This thread covers binders to a bacterial SnoaL-like domain-containing protein.

Target sequence: MSTAATDEAAVRELHRGFIDANKVGDVAFLKAHMVPGDKLIWDNLNKSVYIGLDHICRLWEYLRYVSGGVPAQVEVWDEQVHVVGDLAWVHAMMRFQADFGPVGKVDMPSRETEIWQRIDGEWKMVHFHCSIHEPEGAEGGL
Starting binder: MNKKVDKLLDKLEKADERTEKAMGPEAQDMGSFHLRATKYSSRMKREVSKDGATEEEKEEAIKNAKLLVNLLKDFPEEKEKVELLKKAIKILEG

The predicted pose of the binder on its target:
């Protein structure tokens, strides 16, 4: 039997698993926990929009290939998880640091939002959004 | 060495230049990743077109290009680069 507290714990565990998968490009995690087909909308840190589970899996496969399997460093803080019935959303601050070998290094502070939906008794991510977080006092405010 | 591959890679570099110009002067964020990946793939292919490349190096360059094509093929704005990469792969495979 599901309760709001039990569902929040499940989504928080999935978010933790997602962060771990992101460090290593774990495509198996995506296939297990993202909504299949073209309903997944992924707004990537590089501003590209990936439509569908297959497309984002191809991104993670390529990133893992060029990194030579070297894990990224991912810091997460101010995590919030909210659940309303069969919908949940996660917000967190993060800093993604990766060395993609000859393709170059990335060090990007960001904000991320995830939307999870319970489908056939399982929580699946249906939306990912990530945007660059400008440091306080950076040029170009509002 | 392989003049056909060199010409294709020159066209790919020009396509990258057009994309880079459209993105503007800020090159530090994740947004330049596709450009850097294409430039790296182009460099790998020039190196394996020279004398002395091993079969393993050639196979690795082809694998890199195929994975990159598979990533880029569903972005309409990358169509030209995808076509050039596919032609280069075909020549390198024989």
């Amino acid at each position: 039997m599901s309760t709001a507290a039990t569902d929040e714990a499940a989504v928080r565990e999935l978010h933790r698993g997602f962060i771990d998968a992101n460090k290593v490009g774990d495509v198996a995690f995506l296939k297990a926990h993202m909504v299949p087909g073209d309903k997944l909308i992924w707004d990537n840190l590089n501003k590209s929009v990936y439509i569908g589970l297959d497309h984002i899996c191809r991104l993670w496969e390529y990133l893992r290939y060029v990194s030579g399997g070297v894990p990224a460093q991912v810091e997460v803080w101010d995590e919030q998880v909210h659940v309303v019935g069969d919908l949940a959303w996660v917000h967190a601050m993060m800093r993604f640091q990766a060395d993609f070998g000859p393709v170059g290094k990335v060090d990007m502070p960001s904000r991320e939002t995830e939307i999870w939906q319970r489908i056939d008794g399982e929580w699946k991510m249906v939306h990912f959004h990530c945007s660059i977080h400008e440091p306080e006092g950076a040029e170009g405010g509002l | 060495m392989n003049k056909k591959v060199d010409k294709l890679l020159d066209k790919l570099e020009k396509a990258d230049e057009r994309t880079e110009k459209a993105m503007g002067p800020e090159a530090q964020d994740m947004g330049s990743f596709h450009l850097r990946a294409t430039k790296y793939s182009s460099r790998m292919k020039r190196e394996v077109s020279k004398d002395g490349a091993t079969e393993e190096e050639k196979e690795e360059a082809i694998k890199n290009a195929k994975l990159l094509v598979n990533l880029l093929k569903d972005f309409p704005e990358e169509k030209e680069k995808v076509e050039l990469l596919k032609k280069a792969i075909k020549i390198l495979e024989g």

Everything below is computed: a model predicts the structures and rates the interfaces to give the binding outcomes, and nothing here has been measured.

## Design 1: M30V and L71Q

Two changes go into the starting binder. Met30, in a loop, packs against the target's Leu45, Asn46 and Val106. Leu71, on helix 3, packs against the target's Tyr50, Leu59 and Tyr62, and its backbone hydrogen-bonds to His55. Consider M30V plus L71Q, which is predicted to worsen binding by a wide margin, so the start remains the running best. The model gives no trustworthy placement for either new side chain. Polar Gln probably suits that greasy patch less well than Leu, but the pair can't be separated.

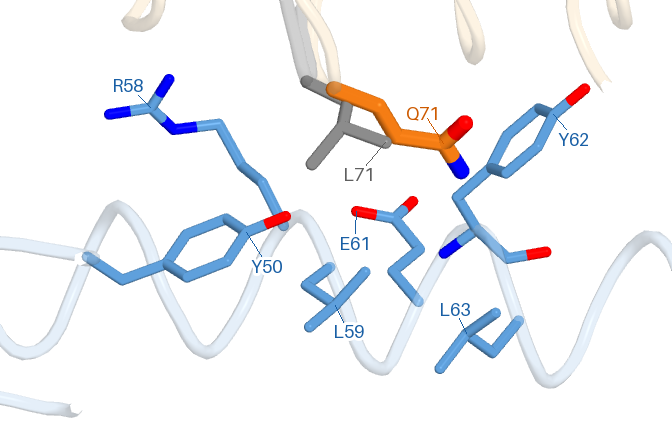
L71Q laid onto the earlier design's pose, near target residues Tyr50, Arg58, Leu59, Glu61, Tyr62 and Leu63 (old side chain gray, new one orange, target blue). Only one of the repeated predictions is pictured each time, with dashes for its possible hydrogen bonds; a bond that most other predictions lack is treated as absent in the text.

## Design 2: A37L and N64K

Ala37, on helix 2, sits against the target's Tyr62. Asn64, on helix 3, hydrogen-bonds to Tyr62 and packs on Tyr65. Predicted affinity for the target after A37L and N64K: much reduced, and neither is kept. Leu37 reaches Val103 as well as Tyr62, and Lys64 still lies on Tyr65 but no longer hydrogen-bonds to Tyr62. Nearby, the binder's His34 loses its hydrogen bond to the target's Tyr50. Lost polar contacts may outweigh the extra greasy one, though the design doesn't say which change is to blame.

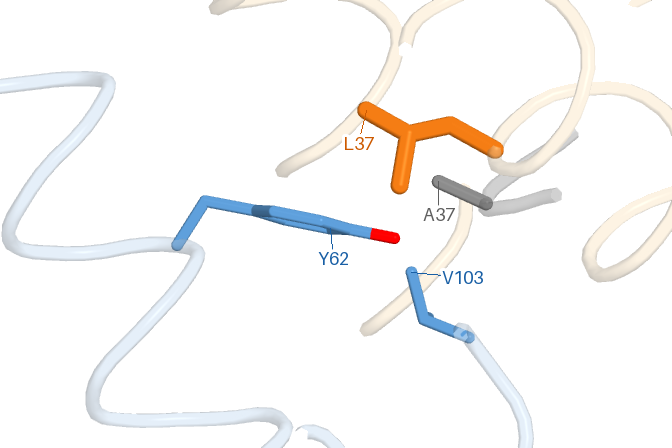
A37L, with the target's Tyr62 and Val103.

## Design 3: L68E

Leu68, on helix 3, packs against the target's Tyr62. When L68E is introduced into the running best, predicted binding to the target declines sharply, so Leu68 stays. Glu68 hardly makes contact with Tyr62, and the neighboring Leu71 loses its packing on Tyr50. The likely reason is that a charged side chain is a poor substitute for a greasy one against an aromatic ring.

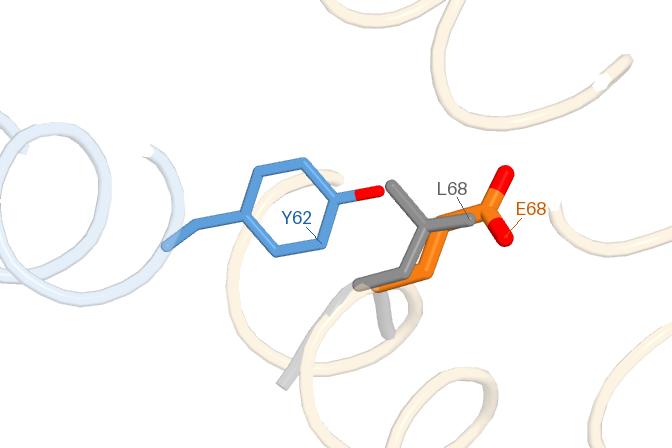
L68E, with the target's Tyr62.

## Design 4: G31Y and A37I

Gly31, in the loop before helix 2, only grazes the target's Asn46. Ala37 packs on Tyr62, as before. Against the running best, the G31Y and A37I variant loses heavily on predicted affinity, and both changes are dropped. Neither new side chain gets a placement worth reading contacts from. Both are much bulkier than what they replace, so crowding is a fair guess, but no more than that.

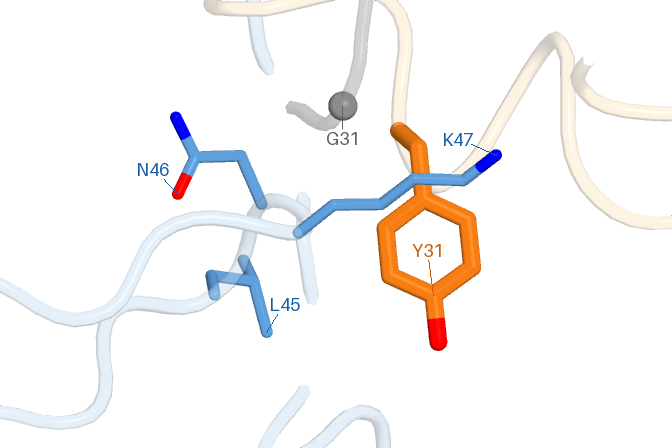
G31Y, with the target's Leu45, Asn46 and Lys47.

## Design 5: H34Y

His34, on helix 2, hydrogen-bonds to the target's Tyr50. Consider H34Y, which is predicted to worsen binding severely; His34 stays. The model can't place Tyr34 reliably, so there are no new contacts to compare. Tyr is larger than His and may not fit the same spot, but the contacts can't confirm it.

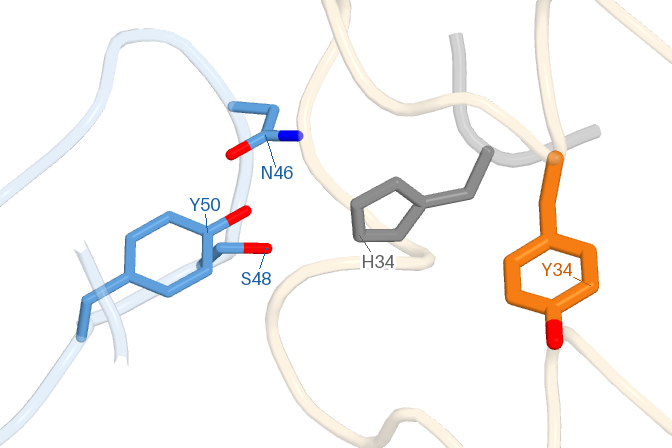
H34Y, with the target's Asn46, Ser48 and Tyr50.

## Design 6: D16N and I91V

Asp16, on helix 1, and Ile91, on helix 4, have no steady contact with the target. Predicted affinity for the target after D16N and I91V: improved, and both changes carry forward into a new running best. The new residues don't touch the target either. Elsewhere, the binder's Asp29 now forms a salt bridge with the target's Lys47, while Phe33 picks up Asn46 and gives up Phe100. Any effect must be indirect, and the contacts don't show how it arises or which change matters.

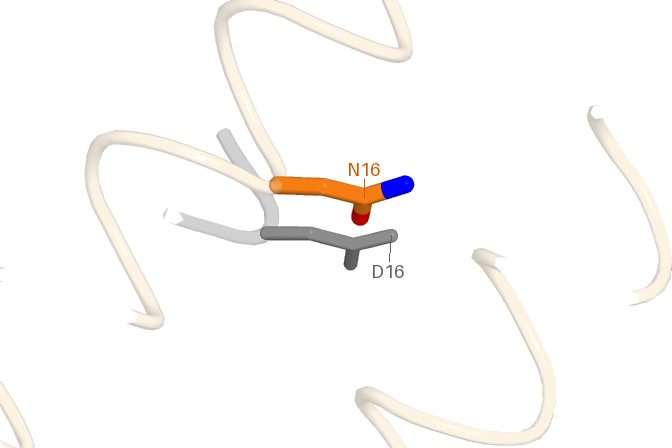
D16N, with no target residue close enough to be drawn.

## Design 7: E60M and K63R

Both residues sit on helix 3 by the target's Tyr65. Glu60 hydrogen-bonds to it and packs on it; Lys63 packs on it. When E60M and K63R are introduced into the running best, predicted binding to the target falls a long way, so neither is kept. Met60 is left with only a backbone hydrogen bond to Tyr65, while Arg63 packs there much as Lys63 did. Met can't replace the polar side chain of Glu, which may be part of the loss, but the two changes were never split.

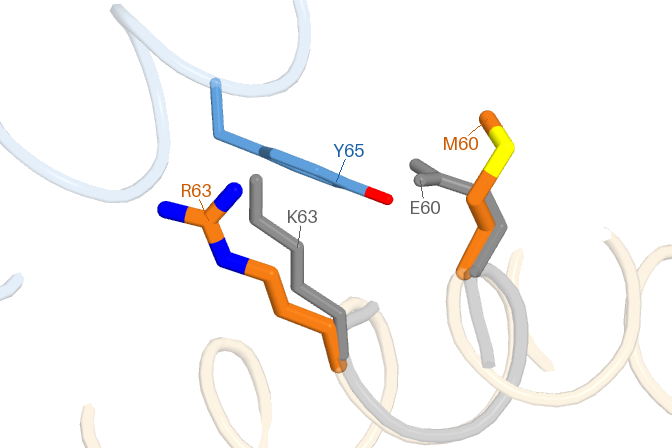
E60M and K63R, with the target's Tyr65.

## Design 8: D74S

Asp74, in the loop after helix 3, forms a salt bridge with the target's Arg58. Against the running best, the D74S variant loses badly on predicted affinity, and Asp74 stays. Ser74 hydrogen-bonds to Arg58 and packs on His55, but His34 loses its bond to Tyr50 and Leu71 its backbone bond to His55. The probable reason is charge: Ser is neutral and can't pair with a positive Arg as Asp does.

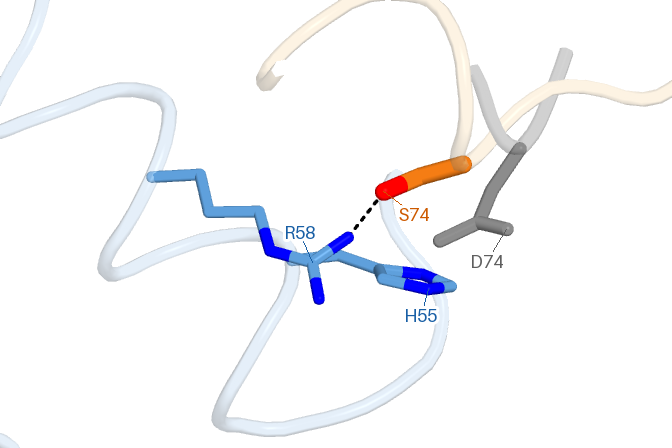
D74S, with the target's His55 and Arg58.

## Design 9: D29F and L67F

Asp29, in the loop before helix 2, holds its salt bridge with the target's Lys47. Leu67, on helix 3, packs on Tyr65. Consider D29F with L67F, which is predicted to worsen binding, so the running best is unchanged. Phe67 covers more of the target, touching Glu61, Tyr62 and Tyr65, while Phe29 swings to Glu139 and leaves Lys47 without its partner. The binder's Tyr40 also loses Val103. Greater aromatic contact at 67 evidently doesn't rescue the pair, and which change costs more is unknown.

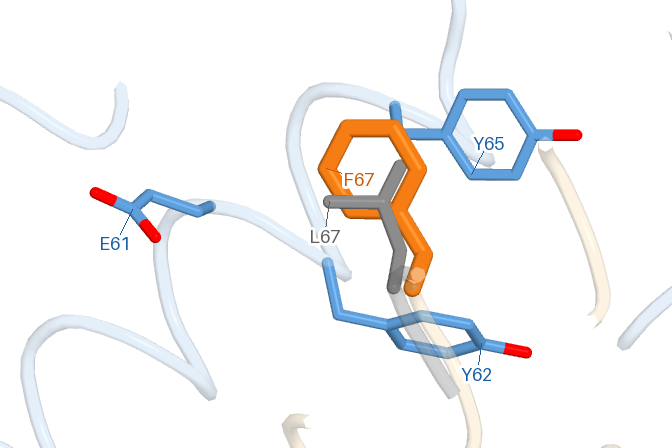
L67F, with the target's Glu61, Tyr62 and Tyr65.

## Design 10: Q28G and G31D

Both positions are in the same loop. Gln28 has no steady target contact, and Gly31 only skims Asn46 and Lys47. Predicted affinity for the target after Q28G and G31D: reduced, and both are set aside. Gly28 still touches nothing. Asp31 packs on Lys47 and forms a salt bridge with it, but Asp29 loses its own, and Phe33 lets go of Asn46. One acid seems to have taken the other's place, which would bring little net gain.

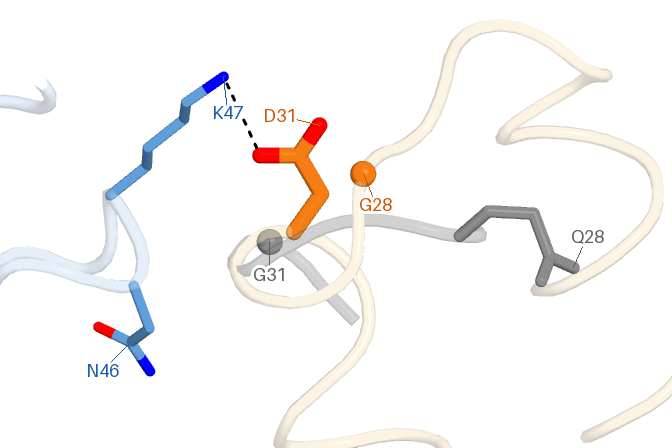
G31D and Q28G, with the target's Asn46 and Lys47.

## Design 11: Y40F

Tyr40, on helix 2, packs on the target's Pro102 and Val103. When Y40F is introduced into the running best, predicted binding to the target declines, and Tyr40 stays. Phe40 packs on the same two residues. Only the hydroxyl is gone, so it presumably matters, but the listed contacts don't show why.

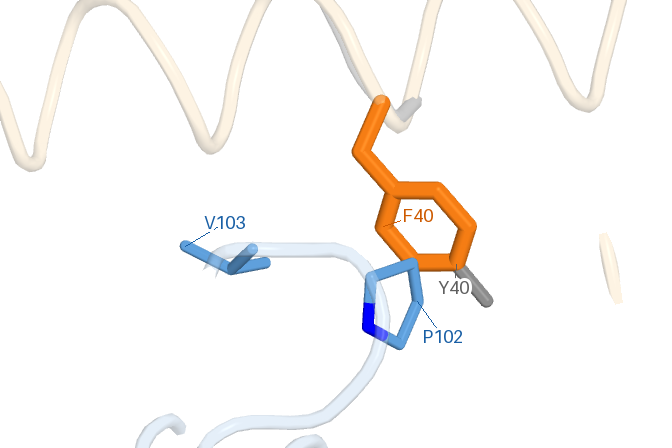
Y40F, with the target's Pro102 and Val103.

## Design 12: L71W

Leu71 is back, this time alone. It still packs on Tyr50, Leu59 and Tyr62, with its backbone bonded to His55. Against the running best, the L71W variant roughly ties on predicted affinity, so it isn't carried forward. Trp71 keeps the packing on Leu59 and Tyr62 and the backbone bond, and adds a hydrogen bond to Tyr50. Meanwhile Asp29 loses Lys47, and Phe33 trades Asn46 and Tyr62 for Phe100. A large, mostly greasy side chain seems acceptable here, with gains and losses perhaps canceling.

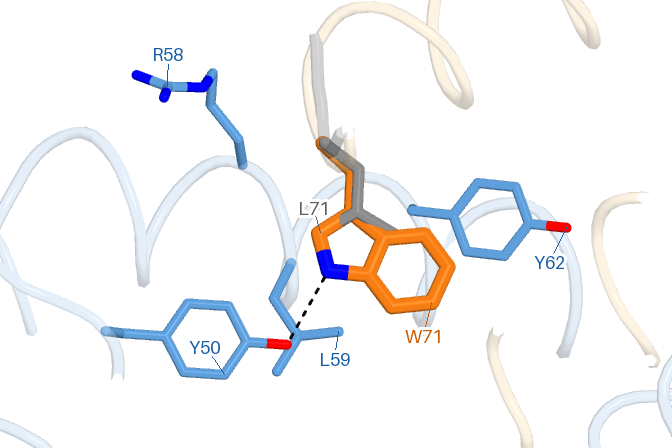
L71W, with the target's Tyr50, Arg58, Leu59 and Tyr62.

## Design 13: D29S

Asp29 has its salt bridge with the target's Lys47. Consider D29S, which is predicted to improve binding and becomes part of the new running best. Ser29 hardly touches Lys47. Losing a salt bridge would normally look like a cost, so the contacts don't explain this gain; they suggest only that this particular bridge isn't essential.

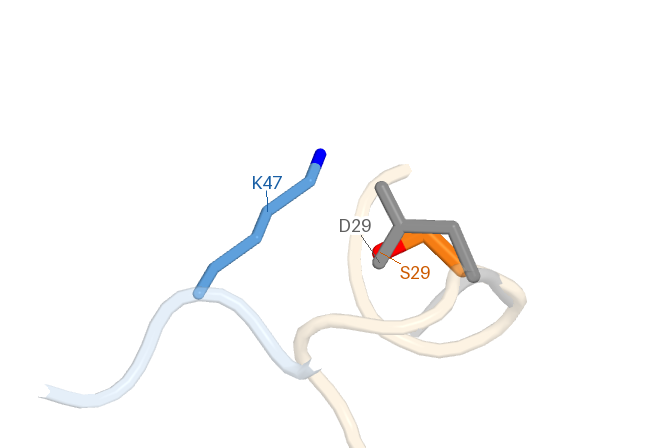
D29S, with the target's Lys47.

## Design 14: R36Q and L71Q

Arg36, on helix 2, hydrogen-bonds through its side chain to the backbone of the target's Val103. Leu71 has its usual contacts with Tyr50, Leu59, Tyr62 and His55. Predicted affinity for the target after R36Q and L71Q: greatly reduced, so both originals stay. Gln36 packs on Val103 without the hydrogen bond. Gln71 keeps its neighbors and gains a hydrogen bond to Tyr50, while Met30 loses Ile132 and Phe33 loses Asn46. The missing bond at 36 may contribute, as may Gln's polarity at 71, but the pair leaves that open.

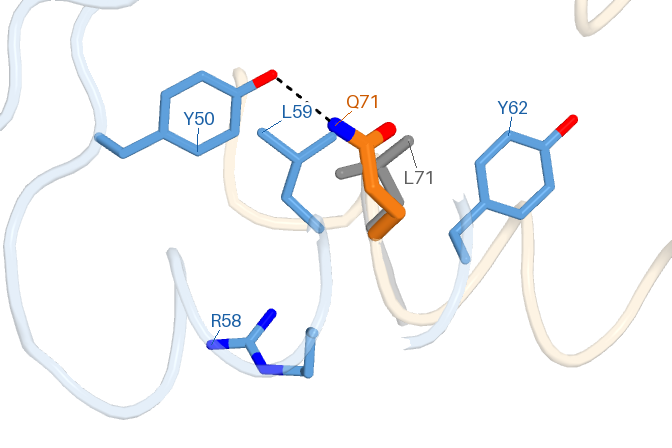
L71Q, with the target's Tyr50, Arg58, Leu59 and Tyr62.

## Design 15: L68M

Leu68 packs on the target's Tyr62, as it did when Glu was tried. When L68M is introduced into the running best, predicted binding to the target drops steeply, and Leu68 stays. Met68 still packs on Tyr62, and Ala37 even gains Val103. Both residues are greasy, so polarity isn't the issue, and the contacts don't explain the size of the loss.

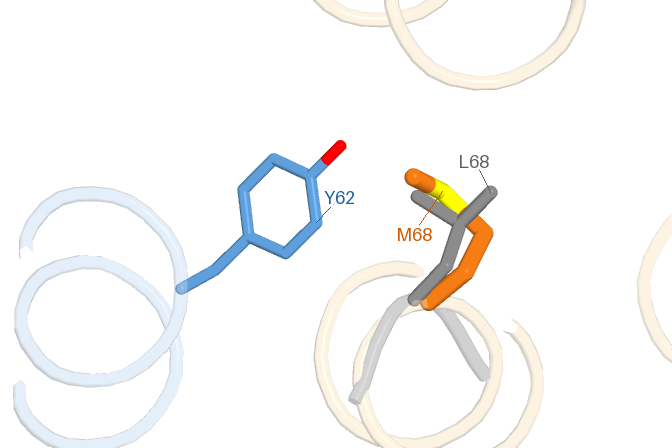
L68M, with the target's Tyr62.

## Design 16: R43Q

Arg43, on helix 2, just brushes the target's Pro102. Against the running best, the R43Q variant loses on predicted affinity, so Arg43 stays. Gln43 has no steady contact with the target. The change removes a positive charge, but so slight a contact gives little basis for a reason.

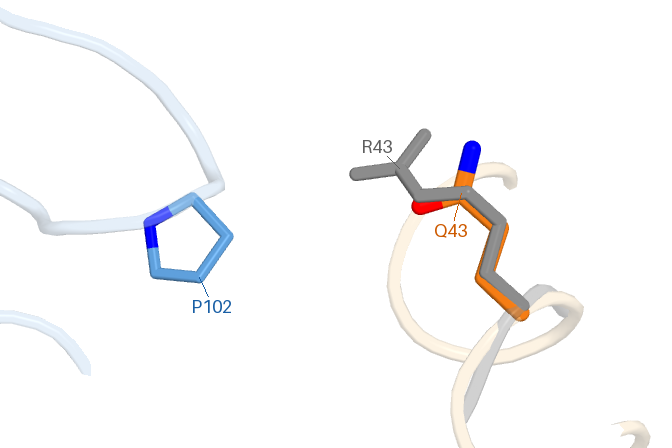
R43Q, with the target's Pro102.

## Design 17: E60W and F75N

Glu60 hydrogen-bonds to the target's Tyr65 and packs on it. Phe75, in the loop after helix 3, packs on Tyr50 and His55. Consider E60W with F75N, which is predicted to worsen binding drastically; neither is kept. Trp60 holds on to Tyr65 by packing and hydrogen bonds, whereas Asn75 scarcely meets His55 and loses Tyr50. Swapping an aromatic side chain for a small polar one is the likelier cost, though the two came together.

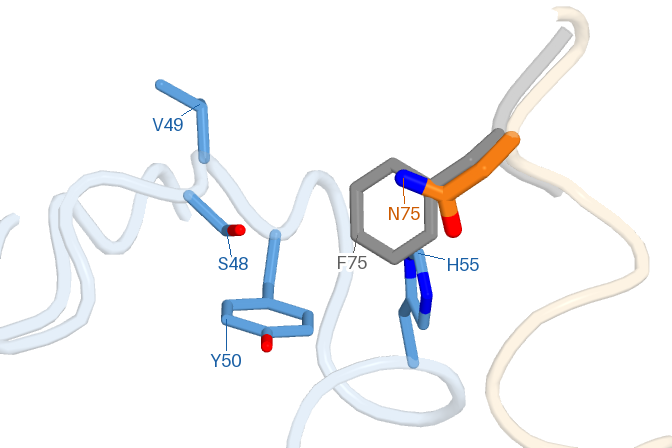
F75N, with the target's Ser48, Val49, Tyr50 and His55.

## Where it ends up

The overall best is the starting binder plus D16N, I91V and D29S, predicted to bind far better than the start.

Final binder: MNKKVDKLLDKLEKANERTEKAMGPEAQSMGSFHLRATKYSSRMKREVSKDGATEEEKEEAIKNAKLLVNLLKDFPEEKEKVELLKKAIKVLEG

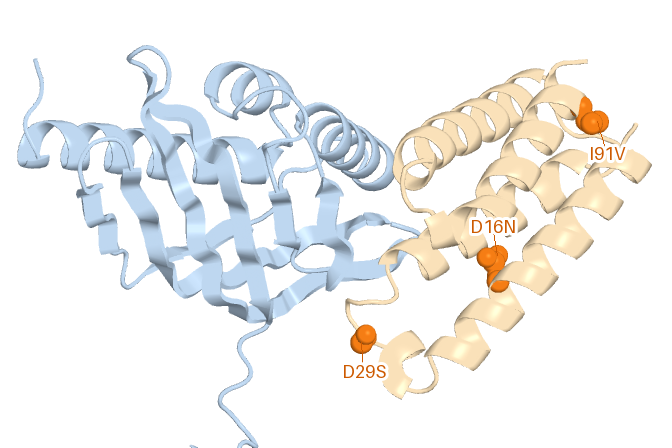
The whole final complex, target pale blue and binder pale orange, with the side chains that differ from the start as orange spheres.

## What this target wants from a binder

The predictions favor a greasy core on helix 3 facing the target's Tyr50, Leu59 and Tyr62. Leu68 looks strict, since Glu and Met each fail alone. Position 71 tolerates Trp as well as Leu, while Gln appears only in losing pairs. Around that core, they favor an acid at 74 for Arg58, His at 34 by Tyr50, and Tyr rather than Phe at 40 by Pro102 and Val103. Keeping Arg43 is also favored, for less obvious reasons.

Other lessons are softer because the changes came in pairs. Keeping Glu60 by Tyr65, Phe75 by Tyr50 and His55, and Arg36 by the Val103 backbone looks prudent, as does avoiding bulk at Ala37. Gly31 has no successful replacement so far. At 29, Ser is favored over Asp, so a salt bridge to Lys47 from that position isn't required; the final model shows Glu26 making one instead. Finally, D16N and I91V suggest that residues away from the interface can matter too, even when the contacts can't say how.